# Ranking nanobody variants against a tail assembly chaperone

A tyrosine on one of the target's strands is the landmark of this site, with several side chains of the starting nanobody gathered around it. The target is a tail assembly chaperone, and the surrounding strands, loops and helices are rich in acidic residues. All structures and binding effects described here are computed, not measured.

Target sequence: MEDREFFDLLYQQWSKTTGAQDTYWMPEEDESFPGLFSIIAVGKDDSRKPVASFLKEEDADFITAMHGCLADLTRKLNEALDEADRADYDRDSRECRLAELELENAELRRQLNPEGTK

Starting nanobody: QVQLVESGGGLVQPGGSLRLSCAASGFILIFFPMTWVRQAPGKGPEWIAVIAGSRIFDRTDSTKGRFTISRDNAKNTLYLQMTSLKPEDTALYYCAKLSGTRGGGYFKYRGPGTQVTVSS

Computed backbone of the complex, before any changes:
Amino acid sequence: MEDREFFDLLYQQWSKTTGAQDTYWMPEEDESFPGLFSIIAVGKDDSRKPVASFLKEEDADFITAMHGCLADLTRKLNEALDEADRADYDRDSRECRLAELELENAELRRQLNPEGTK
Amino acid sequence: QVQLVESGGGLVQPGGSLRLSCAASGFILIFFPMTWVRQAPGKGPEWIAVIAGSRIFDRTDSTKGRFTISRDNAKNTLYLQMTSLKPEDTALYYCAKLSGTRGGGYFKYRGPGTQVTVSS
């Protein structure tokens, strides 16, 4: 599986989650069961959609954090791949130019010293 | 240990501008939905905006377009840029890591707040 395909599949799974495009997920402590948390997807009109219940705080925080970051993460990973492709292209261009200069240098040396051509 | 410390409040004339800062420690700010909340005397808390990932959710119509939530991830700091300030904006402003109770009135991880007073 290529890295771009994997990152795109991650984004696709994220985009299917509750309110991915138009809500934020928020942990919310249960009033009846202190220490247990729900995750609620909250929209612009104060709409609320349930996501999960009966989580310890650290789990609710982690799920909320990962969900909130995933779209940005996959975008940044694809940008890093684009940057790597640019660097590979630039390297290949420099290697080609170096080969051209080495040939030109060898030709100039032959012109200056015809008996010792190599 | 989670800590949030606000700064940048003060007295400002109507029509003025102010930038509030919220320095976070004990957690990495970019991983969590963050919010600015204000509370005026005799009023309930008012959610101004939420930032989650690269997305911003304005929560209060009267501040929309005048107040901008942002963050500097390298400094682990949240900001509220306020412009066109009005006397009605006079309140205690605090930042919070979003983790509420049902009903939204309590933020377990909030700062002590910074006072903004808009007056002639």

Numbering runs sequentially along each chain and follows no antibody scheme. The tyrosine is the target's Tyr24. Binder residues Val50, Phe57 and Leu98 rest against it, while the binder's Arg59 hydrogen-bonds to it and forms a salt bridge with target Asp46. Each variant is built from and compared with the reference, meaning the best design so far.

## 1. I30M and S54Y

Swapping I30M in CDR1 and S54Y in CDR2 leaves computed binding about level. Methionine, like isoleucine, only grazes the target's Cys69. Tyrosine keeps the backbone hydrogen bond to target Asp72 and trades serine's side-chain bond for packing against Asp72 and Lys76, possibly an even exchange. The starting design remains the reference.

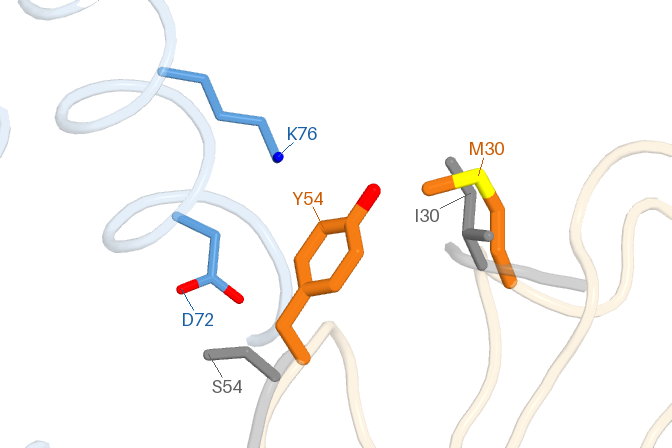
S54Y and I30M with target Asp72 and Lys76, showing old side chains in gray, new ones in orange and target residues in blue. The close-ups each come from a single predicted structure, whose polar contacts are dashed; the text counts only contacts that most of the models share.

## 2. S54G and T101I

With S54G in CDR2 and T101I in CDR3, computed binding hardly moves. Neither new residue keeps a steady target contact. The bonds from position 54 to target Asp72 disappear, as does the backbone bond between binder Gly100 and target Glu29. That suggests these bonds are dispensable here. Neither swap is kept.

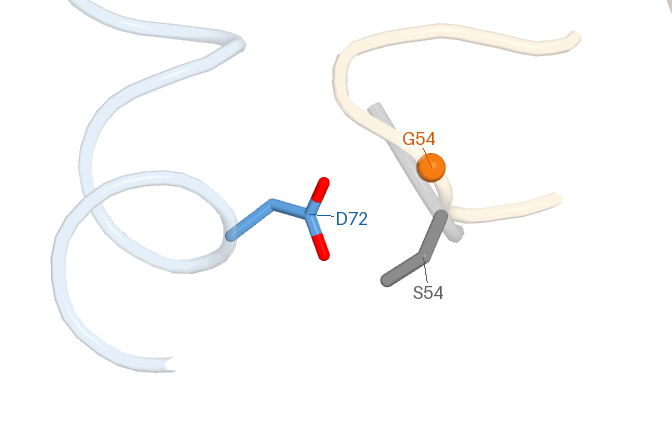
S54G beside the target's Asp72.

## 3. T101V

T101V alone makes no real difference to computed binding. Threonine brushes the target's Glu28 and Glu29, whereas the similarly sized valine brushes only Glu29, and binder Arg102 loses its packing on target Glu31. The threonine hydroxyl seems to contribute little, and the reference stands.

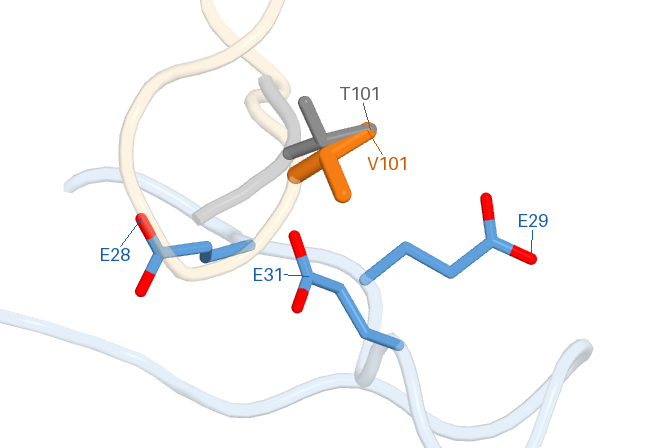
T101V with target Glu28, Glu29 and Glu31.

## 4. V50F and Y109R

Pairing V50F in CDR2 with Y109R in CDR3 sends computed binding down. In the reference, Val50 sits against target Tyr24 and Tyr109 hydrogen-bonds to target Glu57. The variant cannot be placed reliably, so its contacts are unknown. A phenyl ring may crowd the target's tyrosine, but either swap could be responsible, and both are dropped.

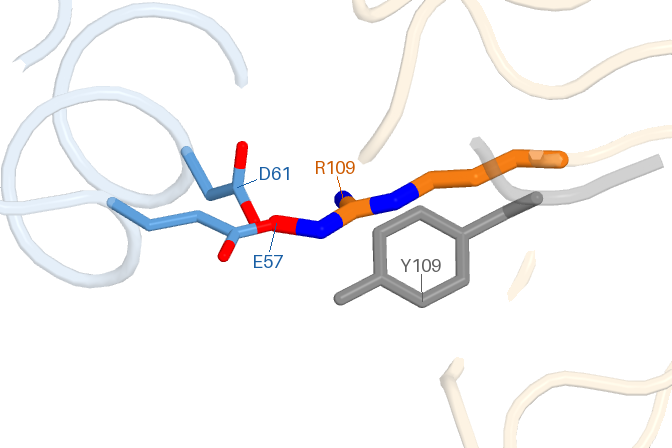
Y109R near the target's Glu57 and Asp61.

## 5. S54R and R59V

The CDR2 swaps S54R and R59V take computed binding down sharply, leaving no trustworthy model of the complex. Valine cannot reproduce Arg59's hydrogen bond to target Tyr24 or its salt bridge with Asp46. Since position 54 has tolerated both tyrosine and glycine, losing Arg59 is the likelier cause, though it is not tested alone. The reference is unchanged.

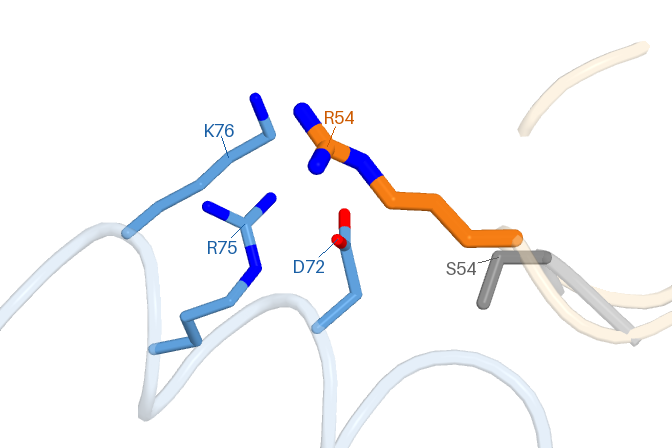
S54R with target Asp72, Arg75 and Lys76.

## 6. T101V and R102G

When T101V comes together with R102G in CDR3, computed binding goes up. Arg102 lies against the target's Glu28 and Glu31, but also near its like-charged Arg48. Glycine removes that charge and makes a backbone-to-backbone hydrogen bond with target Glu29, while Val101 touches the target only lightly.

Because T101V alone changes little, R102G appears to make the difference, perhaps by easing repulsion and letting the backbone approach the target's strand. Both swaps enter the new reference.

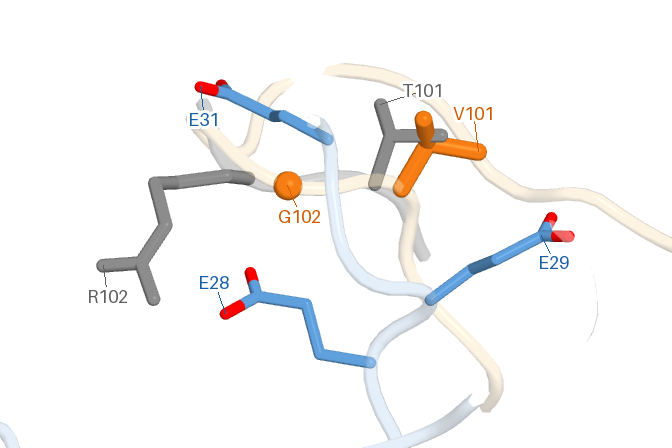
R102G and T101V alongside target Glu28, Glu29 and Glu31.

## 7. F57M

After F57M in CDR2, computed binding goes down. Phenylalanine lies against the target's Thr23 and Tyr24, and methionine reaches both plus Asp22, so lost contacts do not explain the result. A rigid aromatic ring may fit this surface better than a flexible chain. Phe57 stays.

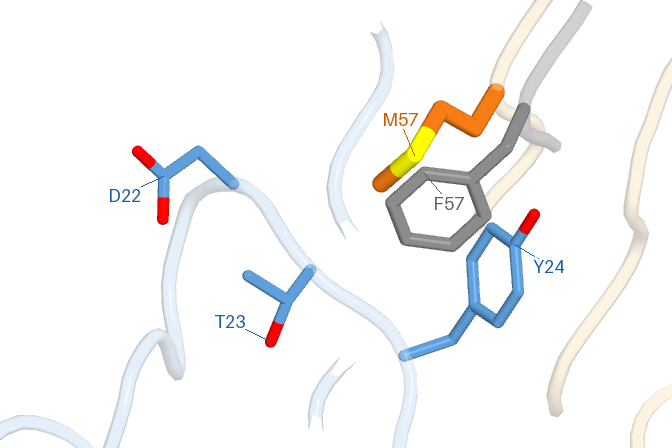
F57M with the target's Asp22, Thr23 and Tyr24.

## 8. G103H

The CDR3 swap G103H moves computed binding up. Glycine only skims target Glu28 and Glu31, whereas histidine has a ring to lay against Glu31. Elsewhere, binder Phe31 settles onto the target's helical Phe62, Ala65 and Met66, although binder Arg55 loses its bond to the backbone of target Gln21. The added packing in both loops plausibly outweighs that loss. This variant becomes the reference.

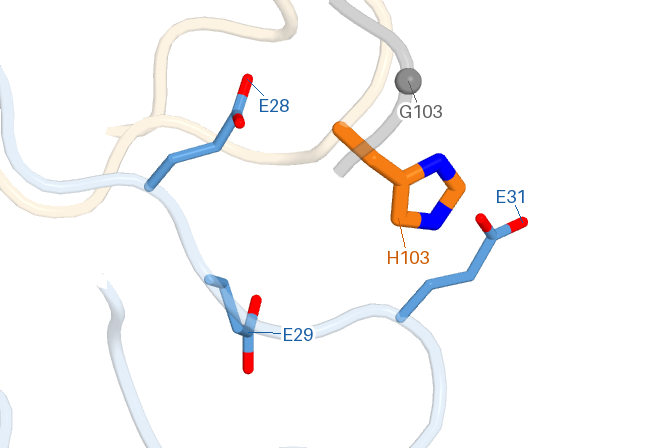
G103H next to target Glu28, Glu29 and Glu31.

## 9. S99Y and G100L

With S99Y and G100L in CDR3, computed binding goes a long way down. Both small residues had only glancing contacts. Tyrosine now meets target Pro27, Phe37 and Glu57, while leucine meets target Met26 and Glu28 and forms backbone bonds with Pro27 and Glu29.

Binder Pro33 also gains contact with target Thr64, but binder Phe31 loses its helical patch. Extra bulk in CDR3 may therefore come at CDR1's expense. Neither swap is carried forward.

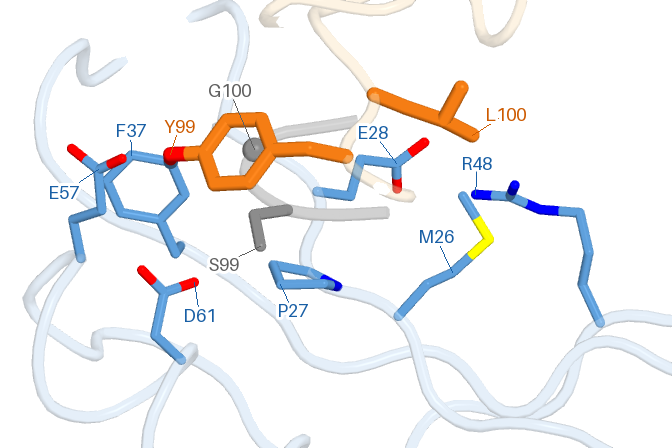
G100L and S99Y, with the old binder laid onto the new pose, among target Met26, Pro27, Glu28, Phe37, Arg48, Glu57 and Asp61.

## 10. F31V and S99K

Combining F31V in CDR1 with S99K in CDR3 holds computed binding roughly steady. Valine gives up phenylalanine's packing on target Phe62, Ala65, Met66 and Cys69. Lysine goes well beyond serine's reach, lying along target Pro27 and Phe37 and forming salt bridges with Glu57 and Asp61. A loss and a gain may be cancelling, and the reference stays.

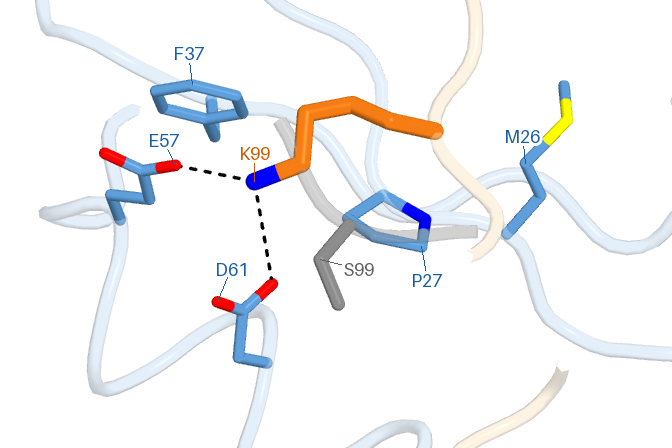
S99K with target Met26, Pro27, Phe37, Glu57 and Asp61.

## 11. V101H and H103R

V101H and H103R, both in CDR3, bring computed binding down steeply. Position 101 exchanges its backbone bond with target Glu29 for packing on Met26. Arg103 still lies against target Glu31 and adds bonds to the backbones of Asp30 and Glu31. Meanwhile binder Phe31 again loses its helical patch. The losses probably outweigh the new contacts, and both swaps are discarded.

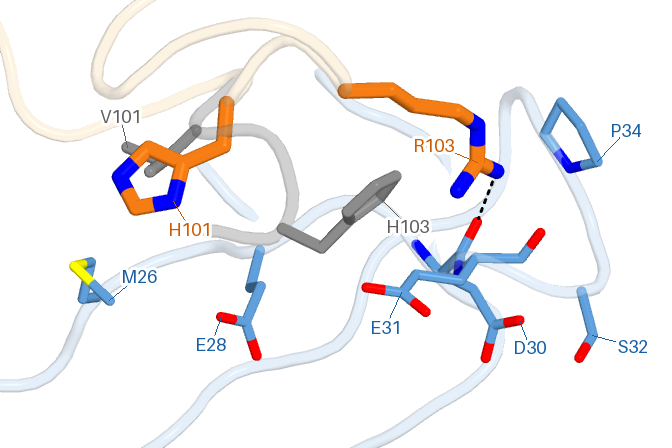
H103R and V101H, with the old binder laid onto the new pose, near target Met26, Glu28, Asp30, Glu31, Ser32 and Pro34.

## 12. S54A and R55Y

For S54A plus R55Y in CDR2, computed binding is far down, and no dependable pose emerges. In the reference, Ser54 bonds to target Asp72, while Arg55 rests on target Trp14 and bonds to the backbones of Ala20 and Thr23. Tyrosine cannot match arginine's spread of hydrogen-bond donors. Given the earlier tolerance at position 54, R55Y is the stronger suspect. Neither is kept.

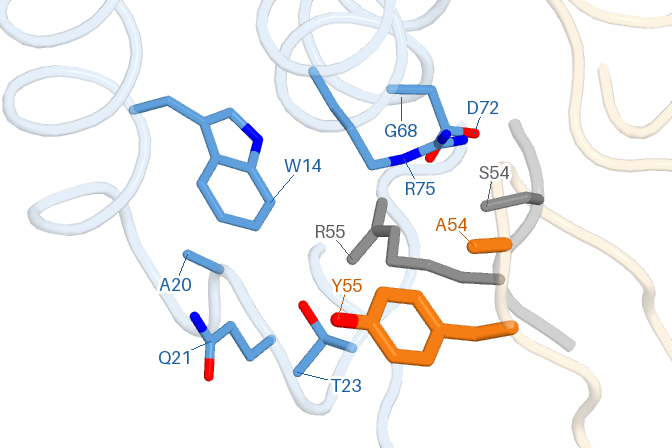
R55Y and S54A with target Trp14, Ala20, Gln21, Thr23, Gly68, Asp72 and Arg75.

## 13. I30G and G102R

I30G in CDR1 and G102R in CDR3 push computed binding up. Gly30 grazes target Cys69, where isoleucine had no steady contact, and binder Pro33 gains packing on target Ala65. Arg102 brushes target Glu29, Phe37 and Glu57, replacing glycine's light contacts with Glu28 and Glu29.

These small changes do not clearly explain the gain or assign it to either swap. Arginine returns to different neighbours, however, so its earlier drawback probably depended on the loop's arrangement. Both swaps join the reference.

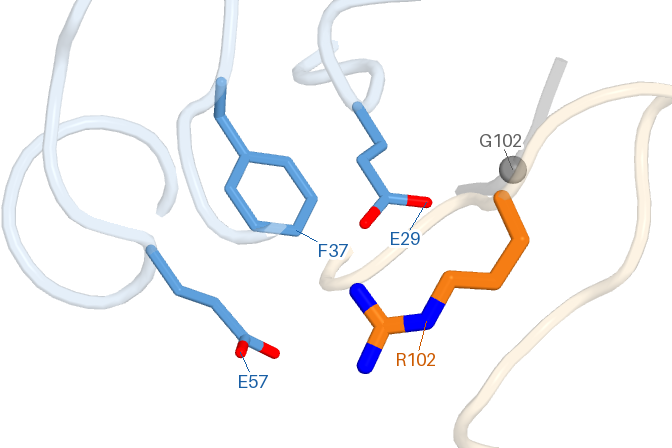
G102R near target Glu29, Phe37 and Glu57.

## 14. S99R

S99R in CDR3 leaves computed binding essentially where it was. Serine rests against target Asp61, while arginine lies on Pro27 and forms salt bridges with Glu57 and Asp61. Other gains include a bridge from binder Lys97 to the same aspartate. However, the binder's framework Trp47 loses target Met26, and its Val101 loses the backbone bond to target Glu29. Those losses and the cost of desolvating charges may offset the gains. Ser99 stays.

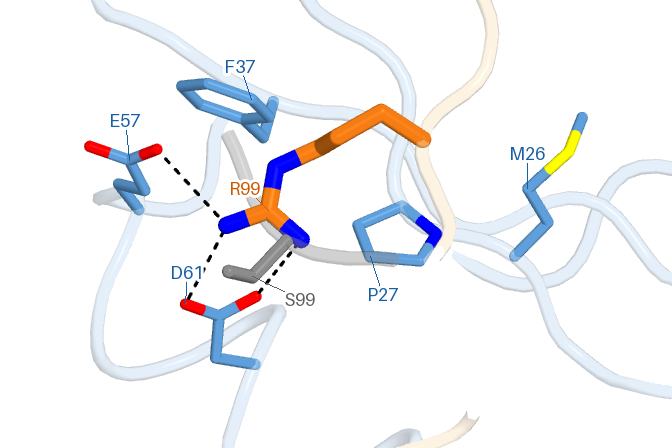
S99R, with the old binder laid onto the new pose, beside target Met26, Pro27, Phe37, Glu57 and Asp61.

## 15. F57L and S99R

When F57L in CDR2 accompanies S99R, computed binding goes down heavily. Arg99 makes the same salt bridges, but the pose shifts. Leucine keeps target Tyr24 and meets Gly43 and Lys44 in place of Thr23. Binder Pro33 and Ala52 move onto target Tyr24, while binder Phe31 loses target Phe62 and Met66, and binder Phe32 loses target Ala65.

Since S99R alone is neutral, losing the ring at position 57 is the likely cause. The reference holds.

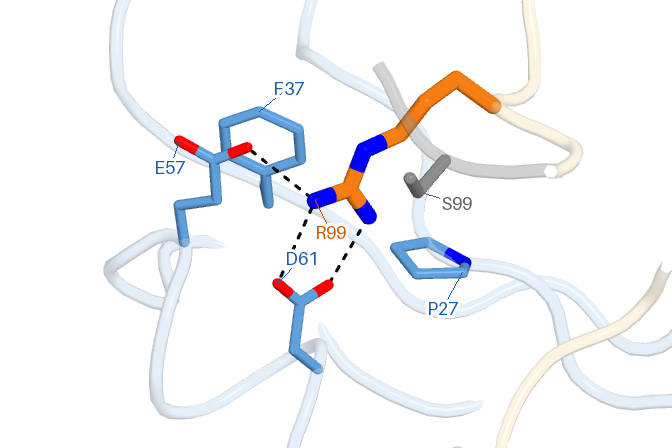
S99R, with the old binder laid onto the new pose, facing target Pro27, Phe37, Glu57 and Asp61.

## 16. G53R

G53R in CDR2 drives computed binding far down. Glycine skims the target's Gly68, Cys69 and Asp72, whereas arginine presses against them and forms a salt bridge with Asp72. Despite some gains elsewhere, binder Ser54 loses its backbone bond to that aspartate, and binder Phe31 and Pro33 lose target Phe62 and Ala65, respectively. There seems to be too little room for a long side chain, and Gly53 stays.

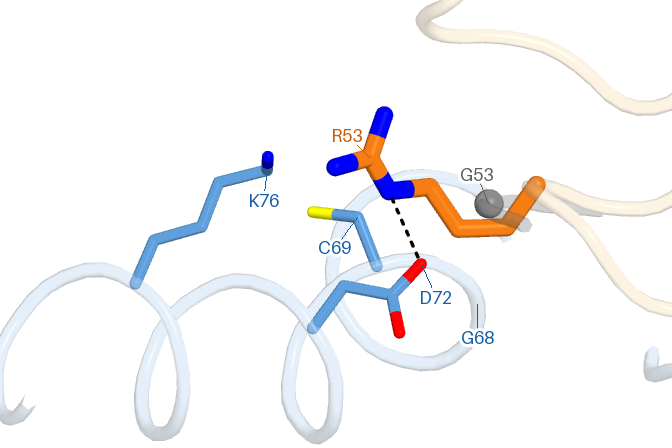
G53R against target Gly68, Cys69, Asp72 and Lys76.

## The resulting design

Variant 13 is the best overall, with computed binding far above the start. Its net swaps are I30G, T101V and G103H, since position 102 has returned to arginine.

Final sequence: QVQLVESGGGLVQPGGSLRLSCAASGFILGFFPMTWVRQAPGKGPEWIAVIAGSRIFDRTDSTKGRFTISRDNAKNTLYLQMTSLKPEDTALYYCAKLSGVRHGGYFKYRGPGTQVTVSS

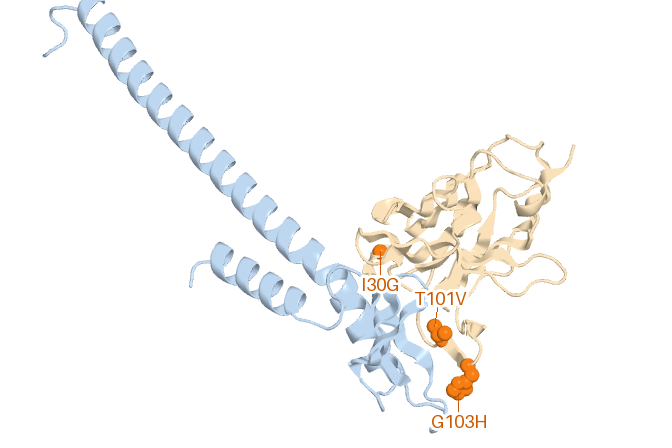
The whole final complex, with the target pale blue, the binder pale orange and side chains that differ from the start as orange spheres.

## What this target wants

The predictions favor surrounding target Tyr24 with the binder's hydrophobic Val50 and Leu98 and an aromatic Phe57. They also favor keeping binder Arg55, which reaches target Trp14 and nearby backbone, and binder Arg59, which reaches target Tyr24 and Asp46. The evidence for both arginines comes from paired swaps.

On the helical side, the favored design lays binder Phe31 across target Phe62, Ala65 and Met66, supported by binder Phe32 and Pro33, and keeps position 53 small. Position 54 appears more forgiving. In CDR3, it pairs Val101's backbone with target Glu29, rests His103 on target Glu31 and bridges Lys108 to target Glu57.

The predictions argue against replacing the ring at 57, placing arginine at 53, or enlarging 99 and 100 together. Even on this acidic surface, extra salt bridges bring no clear gain in computed binding in the variants where existing packing or backbone bonds give way.